The target was an HTH LytTR-type domain-containing protein from an unclassified Lysinibacillus.

Target sequence: MQVARMELGKVVVYMVDGDWFEIKETLQELENLLGEQFVRISKSAIVNIDSIKTVKASFNGTMELYLENGYEEVISRTYRKQFKERLGVK

Starting nanobody, numbered sequentially along the chain: QVQLQESGGGLVQAGGSLRLSCKASGISIRYASMTWYRQAPGKERELVALIATDGITRTVDSVKGRFTISRDNVQNTVYLEMNNLKPEDTAVYYCNALDRSTDDDYWGQGTQVTVSS

Predicted structure:
């Protein structure tokens, strides 16, 4: 799993090989089940730290994530501290 | 103030096409997941289609192959191209923006689509 997203009322997991699956768990349930390499980055997404190719700060300070296989995410303001702490611990 | 303004609705015969637009102001949609919803009279609002910040799209089965969502981040606008319209597509169509950088969401006022037989 590279990223899990809330899409159209369902949690969708996106895999390294480009496959995706809908799951029945909520993002909160999934966050509780996943290991430390997975981090909640917003109300609507969880990312696998090991899948991140690039972290960029945009012009206005928004943190952008570029994942393997071309997935892109942004870290929400509320989750930036948690994200930075996870990156610094590894 | 953040505003989403839908347009492009109207009356069309069954089998026809419409293109809805949702223009945003007060936020950039670059960091937003954009979703179209619809609500028919006497029914609950239902999801139609979503486009993520990286351009990945998802659509509900009832409109798959007929509706296409797209985005233009330069024009700050999202589109819903609706083809082969059916009377059951008659509804008010709403645009929603979930700003992924803030976790705030915003709604438009809606645009009426009416499909006659």
């Amino acid at each position: 799993m590279q990223v899990a997203r809330m899409e159209l009322g369902k949690v969708v997991v996106y895999m390294v090989d480009g496959d995706w699956f809908e799951i029945k768990e909520t993002l909160q349930e999934l966050e509780n089940l996943l290991g430390e390499q997975f981090v909640r980055i917003s109300k609507s997404a969880i990312v696998n730290i090991d899948s991140i190719k690039t972290v960029k700060a945009s012009f206005n300070g928004t943190m952008e994530l570029y994942l393997e296989n071309g997935y892109e995410e942004v870290i929400s303001r509320t989750y930036r501290k948690q994200f930075k702490e996870r990156l610094g611990v590894k | 103030q953040v505003q989403l303004q839908e347009s492009g609705g109207g009356l069309v015969q069954a089998g026809g096409s419409l293109r809805l637009s949702c223009k945003a102001s007060g936020i950039s949609i670059r960091y937003a997941s954009m979703t179209w919803y619809r609500q028919a009279p006497g029914k609950e609002r239902e999801l139609v289609a979503l486009i993520a910040t990286d351009g990945i799209t998802r659509t509900v089965d009832s409109v798959k192959g007929r509706f296409t969502i797209s985005r233009d981040n330069v024009q700050n606008t999202v589109y819903l191209e609706m083809n082969n319209l059916k009377p059951e597509d008659t509804a008010v169509y709403y645009c929603n923006a979930l700003d992924r950088s803030t976790d705030d969401d915003y709604w438009g006022q809606g645009t009426q689509v009416t499909v006659s037989s």

Every structure and every verdict on binding here came from prediction, and none was measured.

We begin with two swaps, Y31I in CDR1 and D103E in CDR3. Tyr31 had hydrogen-bonded to the target's Ser58 and Glu64 and packed against Thr62, Glu64 and Val74. Asp103 had rested on the target's Ser42 and Lys43, hydrogen-bonding to Ser76 and the Lys43 backbone. By the model's reckoning, the variant was a stronger binder than the start, and it became the working design. Glu103 kept those contacts and added packing on Ser76, while Ile31 only grazed the target's Thr62 and Val74. The contacts did not explain the gain, and neither swap could take sole credit.

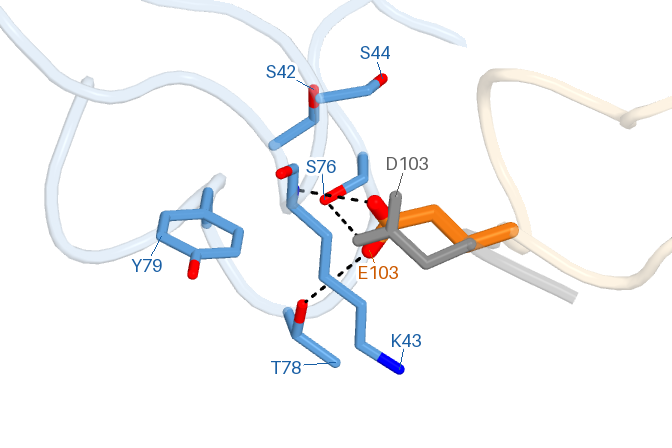
D103E beside the target's Ser42, Lys43 and Ser76, with the old side chain gray, the new one orange and target residues blue. Here and below, any dashes link polar atoms that lie close in one sampled model; the text goes by what most predictions agree on, which may be fewer bonds.

The second trial was S28T, at a CDR1 serine with no steady target contact. The prediction was essentially no change in binding, so the working design stood. Thr28 made no steady contact either, although the binder's Ile31 now packed on the target's Val74. An extra methyl group away from the interface presumably mattered little.

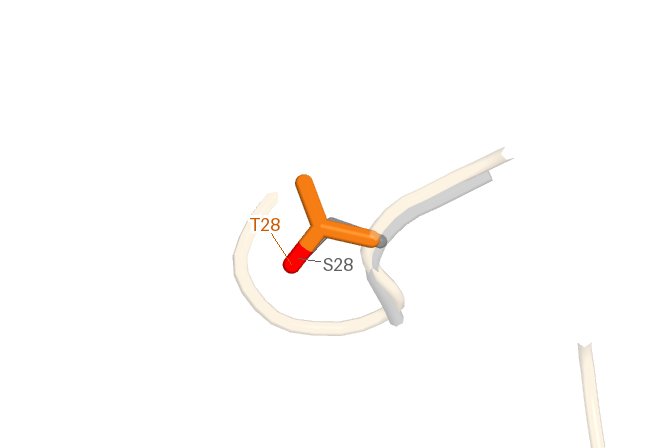
S28T, with no target residue close enough to draw.

Next came R30K with E103S. Arg30 had formed a salt bridge with the target's Glu64, and Glu103 had lain against its Ser42, Lys43 and Ser76. Versus the working design, this variant was probably a far weaker binder, and the model could not place it with confidence. Lysine kept the charge but lacked arginine's broad guanidinium group, while serine gave up both charge and reach. Either might have been responsible.

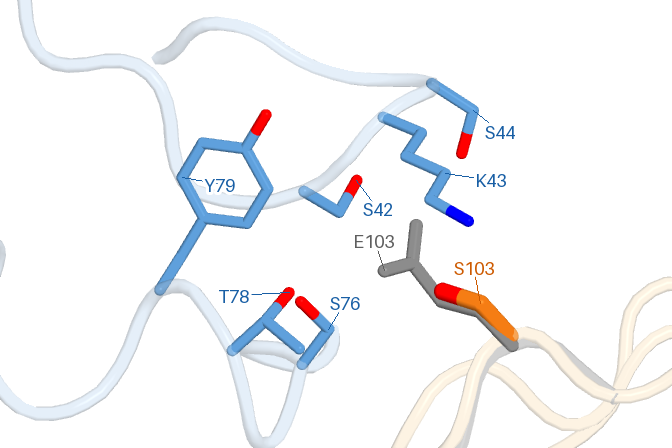
E103S, overlaid on the earlier pose, near the target's Ser42, Lys43 and Ser76.

Trial four combined L50W, I56L, R58N and T102W. In CDR2, Leu50 had packed on the target's Glu7 and Leu8, and Ile56 on its Tyr14 and Tyr71. Arg58 had lain against the target's Val12 and Trp20, forming salt bridges with Glu7 and Glu22. In CDR3, Thr102 had touched the target's Arg77. Predicted affinity turned out far lower, with no reliable pose. Lost salt bridges and crowding by tryptophan were both plausible causes.

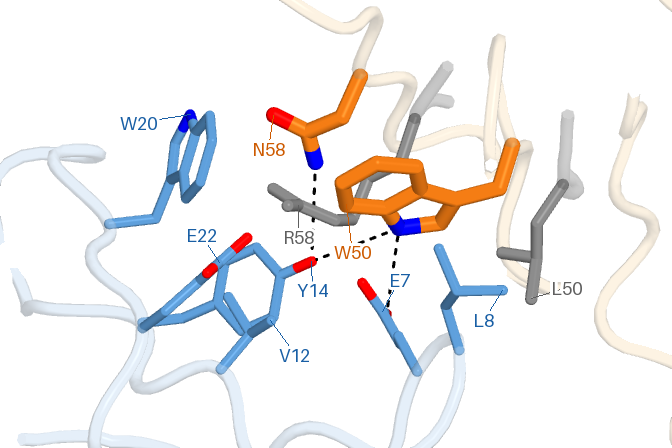
R58N and L50W among the target's Glu7, Leu8, Trp20 and Glu22.

Then came D54S with E103D. Asp54, in CDR2, had made a salt bridge with the target's Arg5, packed on Tyr71 and Glu72, and hydrogen-bonded to the Glu72 backbone. Glu103 had hydrogen-bonded to the target's Ser76 and Lys43 backbone. The model judged this a far weaker binder than the working design and left its placement uncertain. Since Asp103 had served in the starting nanobody, suspicion fell on the charge lost at position 54.

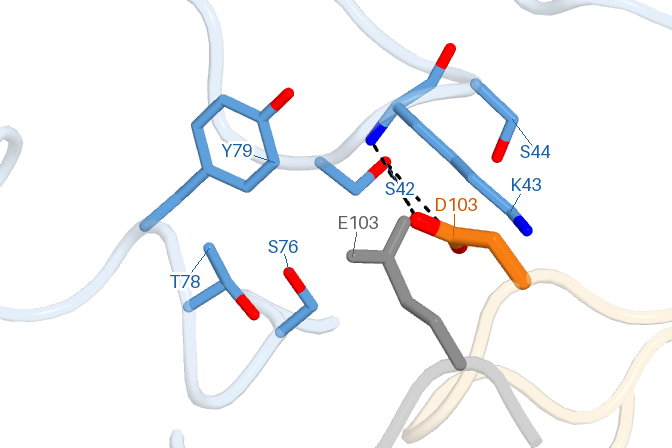
E103D near the target's Ser42, Lys43 and Ser76.

Trial six changed that same partner of the target's Arg5 on its own, with D54R. The forecast was a much worse binder, lacking any dependable pose. A long, positive side chain facing another arginine would likely have replaced attraction with repulsion.

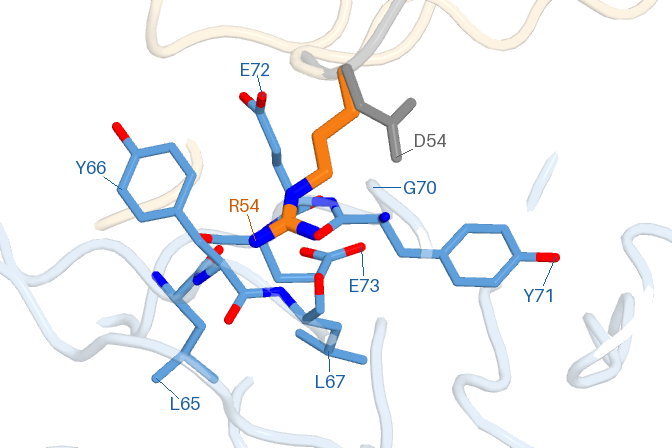
D54R, overlaid on the earlier pose, near the target's Tyr71, Glu72 and Glu73.

Trial seven paired D54Q with E103D, again altering the acids that met the target's Arg5 and Ser76. Against the working design, it was probably much the weaker binder, and no convincing complex emerged. Glutamine could offer hydrogen bonds but no salt bridge, though the second swap clouded that reading.

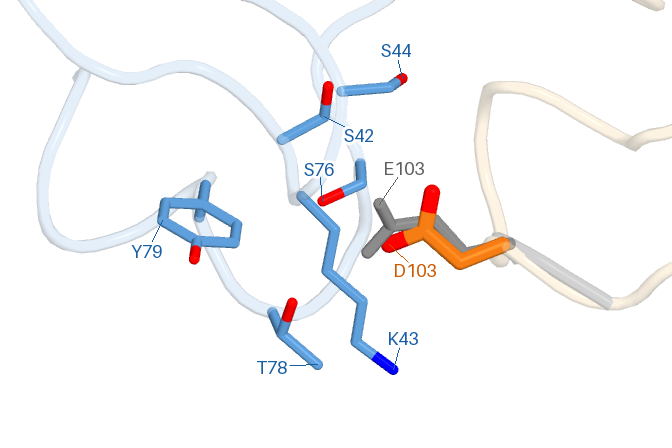
E103D, overlaid on the earlier pose, near the target's Ser42, Lys43 and Ser76.

We move along CDR2 to I56F, where the isoleucine had packed against the target's Tyr14 and Tyr71. Computed affinity came out lower. Phe56 kept Tyr14 but lost Tyr71, and the binder's Thr102 came away from the target's Arg77. A flat ring apparently fitted these tyrosines less well than a branched aliphatic side chain.

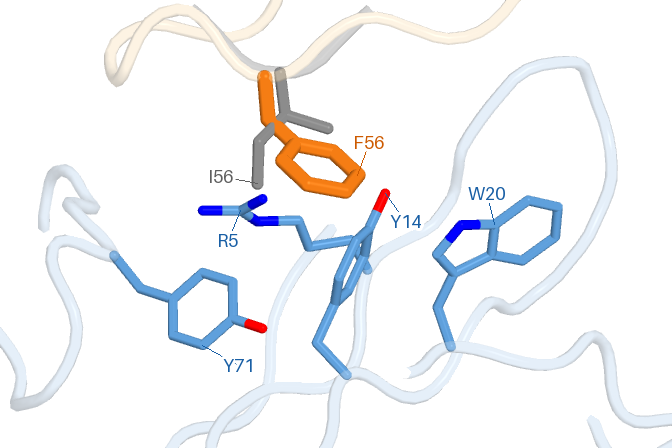
I56F with the target's Arg5, Tyr14, Trp20 and Tyr71.

Trial nine brought R100H and S101D into CDR3. Arg100 had hydrogen-bonded to the target's Ser44, formed a salt bridge with Glu73 and packed on Val74. Ser101 had shared a backbone-to-backbone hydrogen bond with the target's Arg77. By the model's estimate, the variant was about as good a binder as the working design, which stayed in place. His100 retained only the Val74 packing. Asp101 kept the backbone bond and gained salt bridges with the target's Arg77 and Arg80, plus a hydrogen bond to its Thr62. Gains and losses may have cancelled.

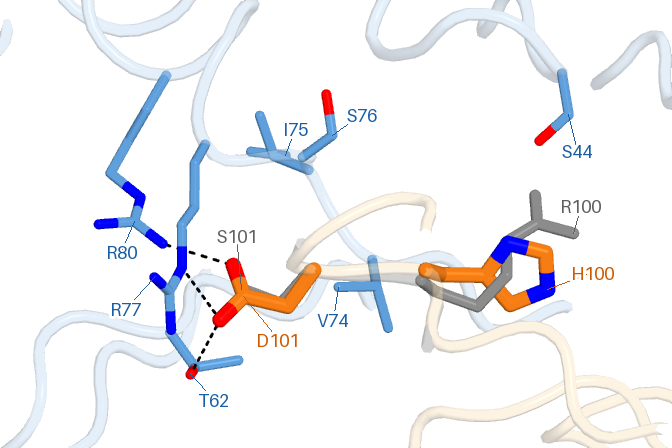
S101D and R100H near the target's Ser44, Thr62, Val74, Arg77 and Arg80.

Trial ten was D54N, at the aspartate that held the target's Arg5 and Glu72 backbone. The prediction was a far worse binder, with no trustworthy pose. This was a revealing comparison, because asparagine has nearly the same shape as aspartate. The negative charge itself seemed to be what counted.

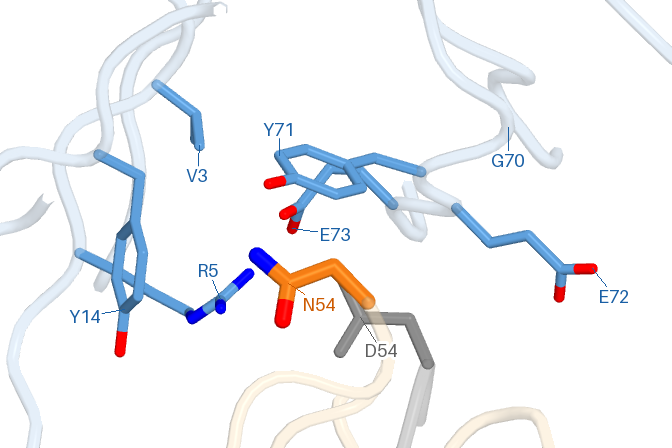
D54N near the target's Arg5, Tyr71 and Glu72.

Trial eleven took D54Q alone, again opposite the target's Arg5. Compared with the working design, it was probably a far weaker binder, and its position remained unresolved. So this neutral amide was enough to produce a large predicted loss without any change at binder position 103.

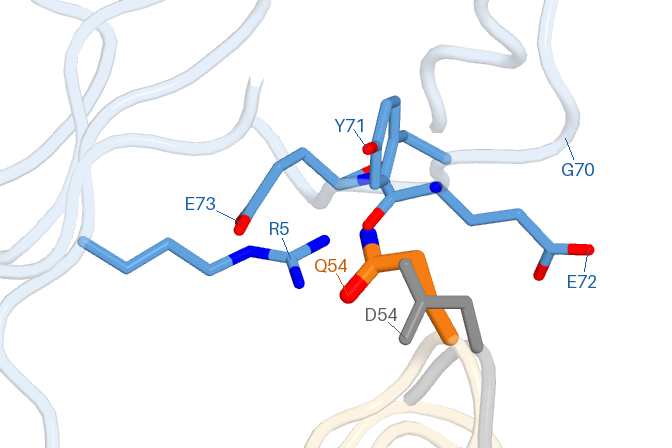
D54Q, overlaid on the earlier pose, near the target's Arg5, Tyr71 and Glu72.

Next were R30H and E103H, replacing the arginine paired with the target's Glu64 and the glutamate lying on its Ser42, Lys43 and Ser76. Modelled affinity turned out lower. His30 scarcely reached Glu64. His103 packed on Lys43 and hydrogen-bonded to the target's Ser44, but let go of Ser42 and Ser76. The binder's Arg100 lost its own bond to Ser44 and sat near the like-charged target Arg5. Mostly neutral histidines seemed poor substitutes, though their separate costs were unknown.

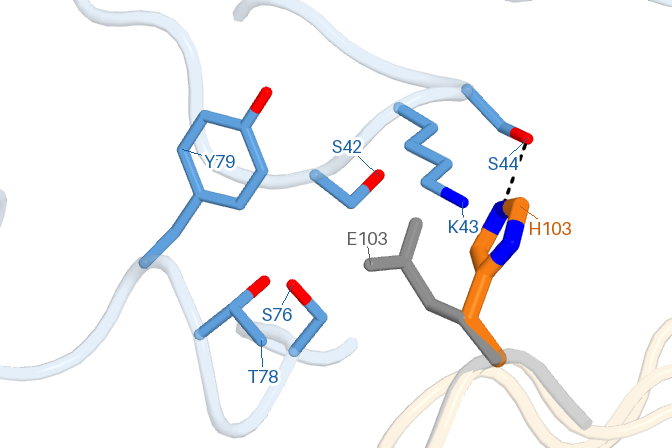
E103H near the target's Lys43, Ser44 and Ser76.

Trial thirteen was L50K, at the leucine packed against the target's Glu7 and Leu8. The model rated it a far weaker binder than the working design and could not settle on a pose. You might have expected lysine to pair with Glu7, but the cost of burying a long, charged side chain beside Leu8 probably dominated.

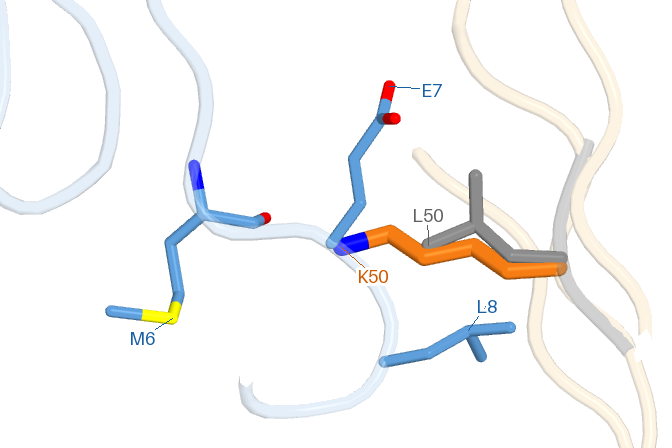
L50K, overlaid on the earlier pose, beside the target's Met6, Glu7 and Leu8.

Trial fourteen combined D54F, I56E, R58K and R100E. The old residues had engaged, respectively, the target's Arg5, its Tyr14 and Tyr71, its Glu7 and Glu22, and its Glu73. The computed result was a much worse binder, with no credible placement. Removing the binder's Asp54 might have sufficed, but the variant also put a charge against the tyrosines and an acid opposite Glu73.

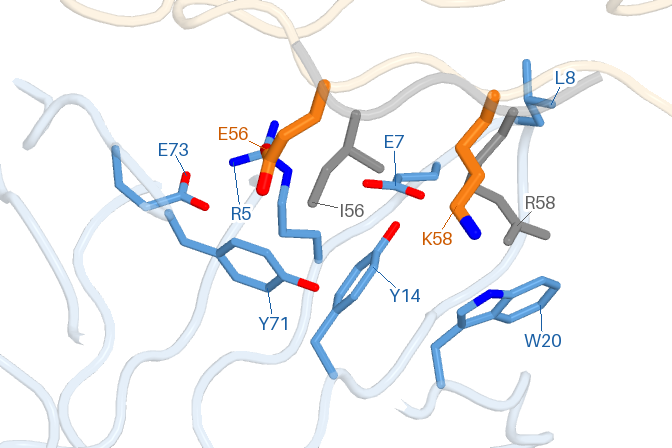
R58K and I56E among the target's Glu7, Tyr14, Trp20 and Tyr71.

Then came L50V, another swap of the leucine resting on the target's Glu7 and Leu8. Versus the working design, this was probably the stronger binder, and it was carried forward. Val50 packed on the same residues, so the contacts alone gave no explanation. Perhaps a smaller hydrophobic side chain let the surfaces settle together more comfortably.

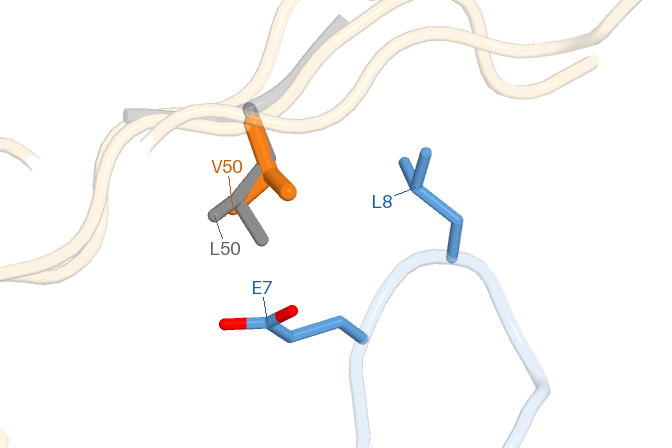
L50V beside the target's Glu7 and Leu8.

Trial sixteen made T53A and T59D in CDR2. Thr53 had hydrogen-bonded to the backbone of the target's Glu72, while Thr59 had only brushed its Leu8. Predicted affinity fell sharply. Ala53 lost the hydrogen bond, and Asp59 remained marginal. The binder's Val50, Asp54 and Arg58 also lost packing on the target's Glu7, Tyr71 and Trp20, respectively. The Thr53 hydroxyl may have steadied the whole loop, although the new acid could have contributed to the loss.

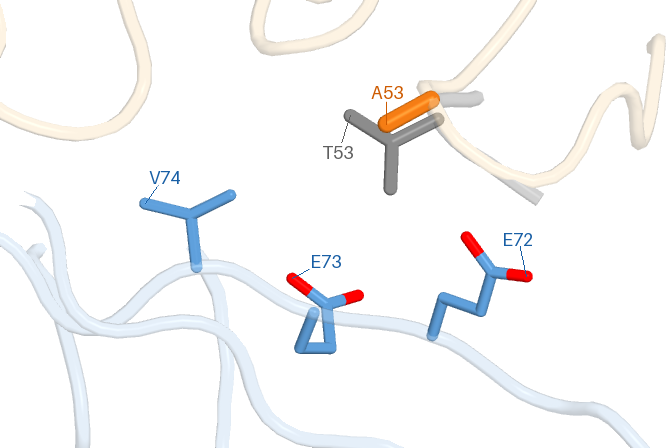
T53A near the target's Glu72, Glu73 and Val74.

In CDR3, L98M replaced a leucine that had hardly touched the target's Ser44. By the model's reckoning, it was a weaker binder than the working design. Met98 was just as peripheral, and the binder's Ser101 even gained a hydrogen bond to the target's Arg80. The contacts did not account for the decline.

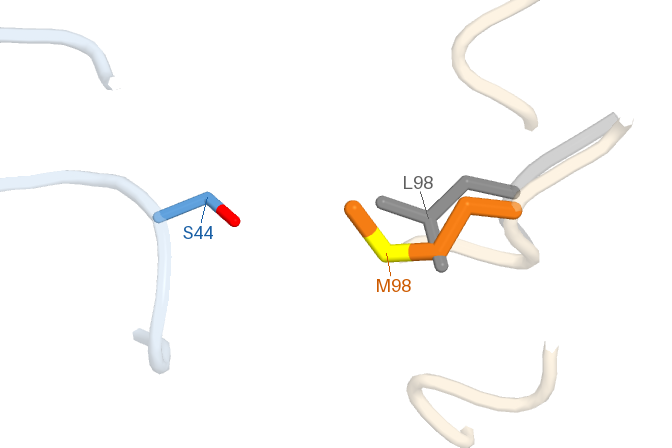
L98M beside the target's Ser44.

Trial eighteen brought together S28T, V50L, A52T and E103D. Ser28 had no steady partner, Val50 had packed on the target's Glu7 and Leu8, Ala52 had skimmed its Arg5 and Glu7, and Glu103 had lain on its Ser42, Lys43 and Ser76. The prediction was a far worse binder. Yet all four new residues kept much the same contacts. Restoring Leu50 undid an earlier gain, and Thr52 may have added crowding, but that was conjecture.

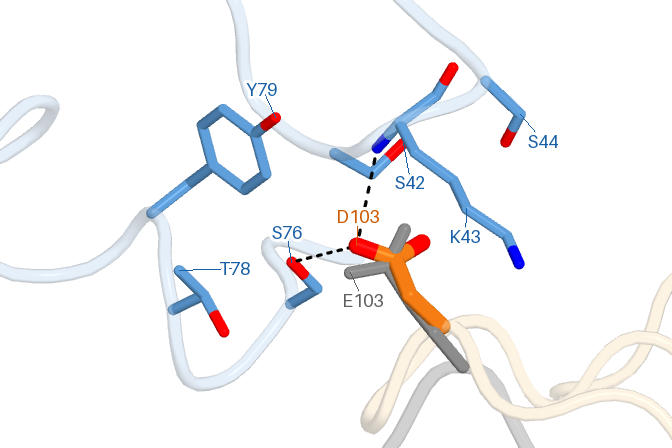
E103D beside the target's Ser42, Lys43 and Ser76.

Trial nineteen combined S28T, R100K, S101A and E103D. Ser28 had again been free of steady contacts. Arg100 had engaged the target's Ser44, Glu73 and Val74, Ser101 its Arg77 backbone, and Glu103 its Ser42, Lys43 and Ser76. Against the working design, the variant was probably the stronger binder, and it took over. All those interactions survived, and the binder's Ile31 packed on the target's Val74. Lysine preserved the salt bridge, and a backbone bond needed no serine hydroxyl, which suggested why those swaps were tolerated but left the gain unexplained. Because S28T and E103D also appeared in the previous trial, that loss more likely came from V50L, A52T or both.

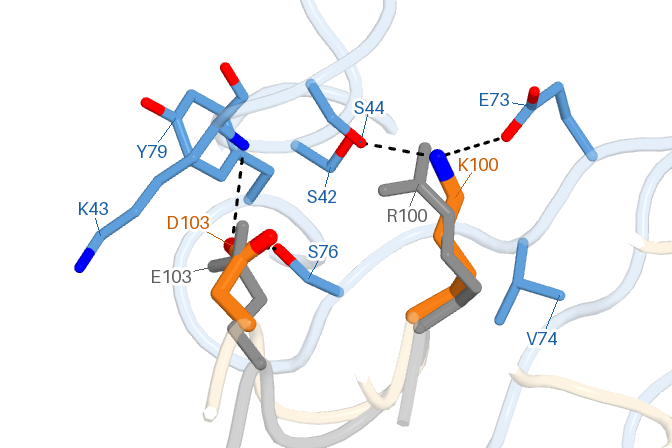
E103D and R100K near the target's Lys43, Ser44, Glu73, Val74 and Ser76.

That variant was the best overall, with a confidently modelled interface and far better predicted binding than the start. It carried S28T, Y31I, L50V, R100K and S101A, with position 103 back at aspartate.

Final sequence: QVQLQESGGGLVQAGGSLRLSCKASGITIRIASMTWYRQAPGKERELVAVIATDGITRTVDSVKGRFTISRDNVQNTVYLEMNNLKPEDTAVYYCNALDKATDDDYWGQGTQVTVSS

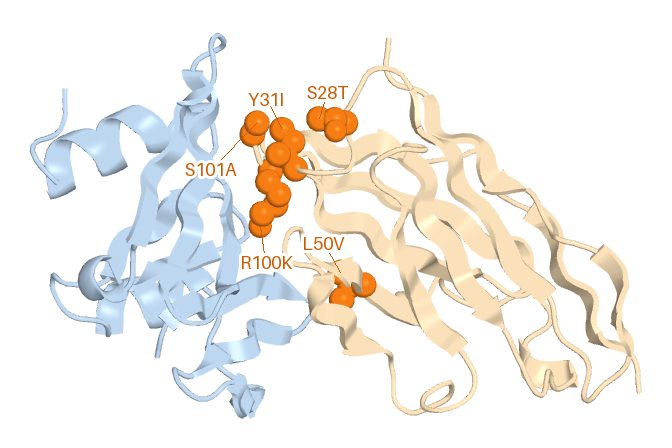
The final complex, with the target pale blue, the binder pale orange and side chains that differ from the start as orange spheres.

So what did this target want? Above all, the predictions favored aspartate at binder position 54, facing the target's Arg5. Around it in CDR2, they favored a small hydrophobic Val50 against the target's Glu7 and Leu8, and a branched Ile56 against its Tyr14 and Tyr71. They also supported keeping Thr53 for the target's Glu72 backbone and Arg58 for its Glu7 and Glu22, though neither was changed alone.

In the other loops, the best designs kept Arg30 opposite the target's Glu64, Ile31 near its Val74, and either acid at 103 beside its Lys43 and Ser76. Lysine or arginine at binder position 100 suited the target's Glu73, although histidine was tolerated alongside Asp101. Position 101 accepted several side chains while its backbone held the target's Arg77.

The predictions argued against lysine at binder position 50, phenylalanine at 56, methionine at 98 and, most consistently, a neutral or positive residue at 54.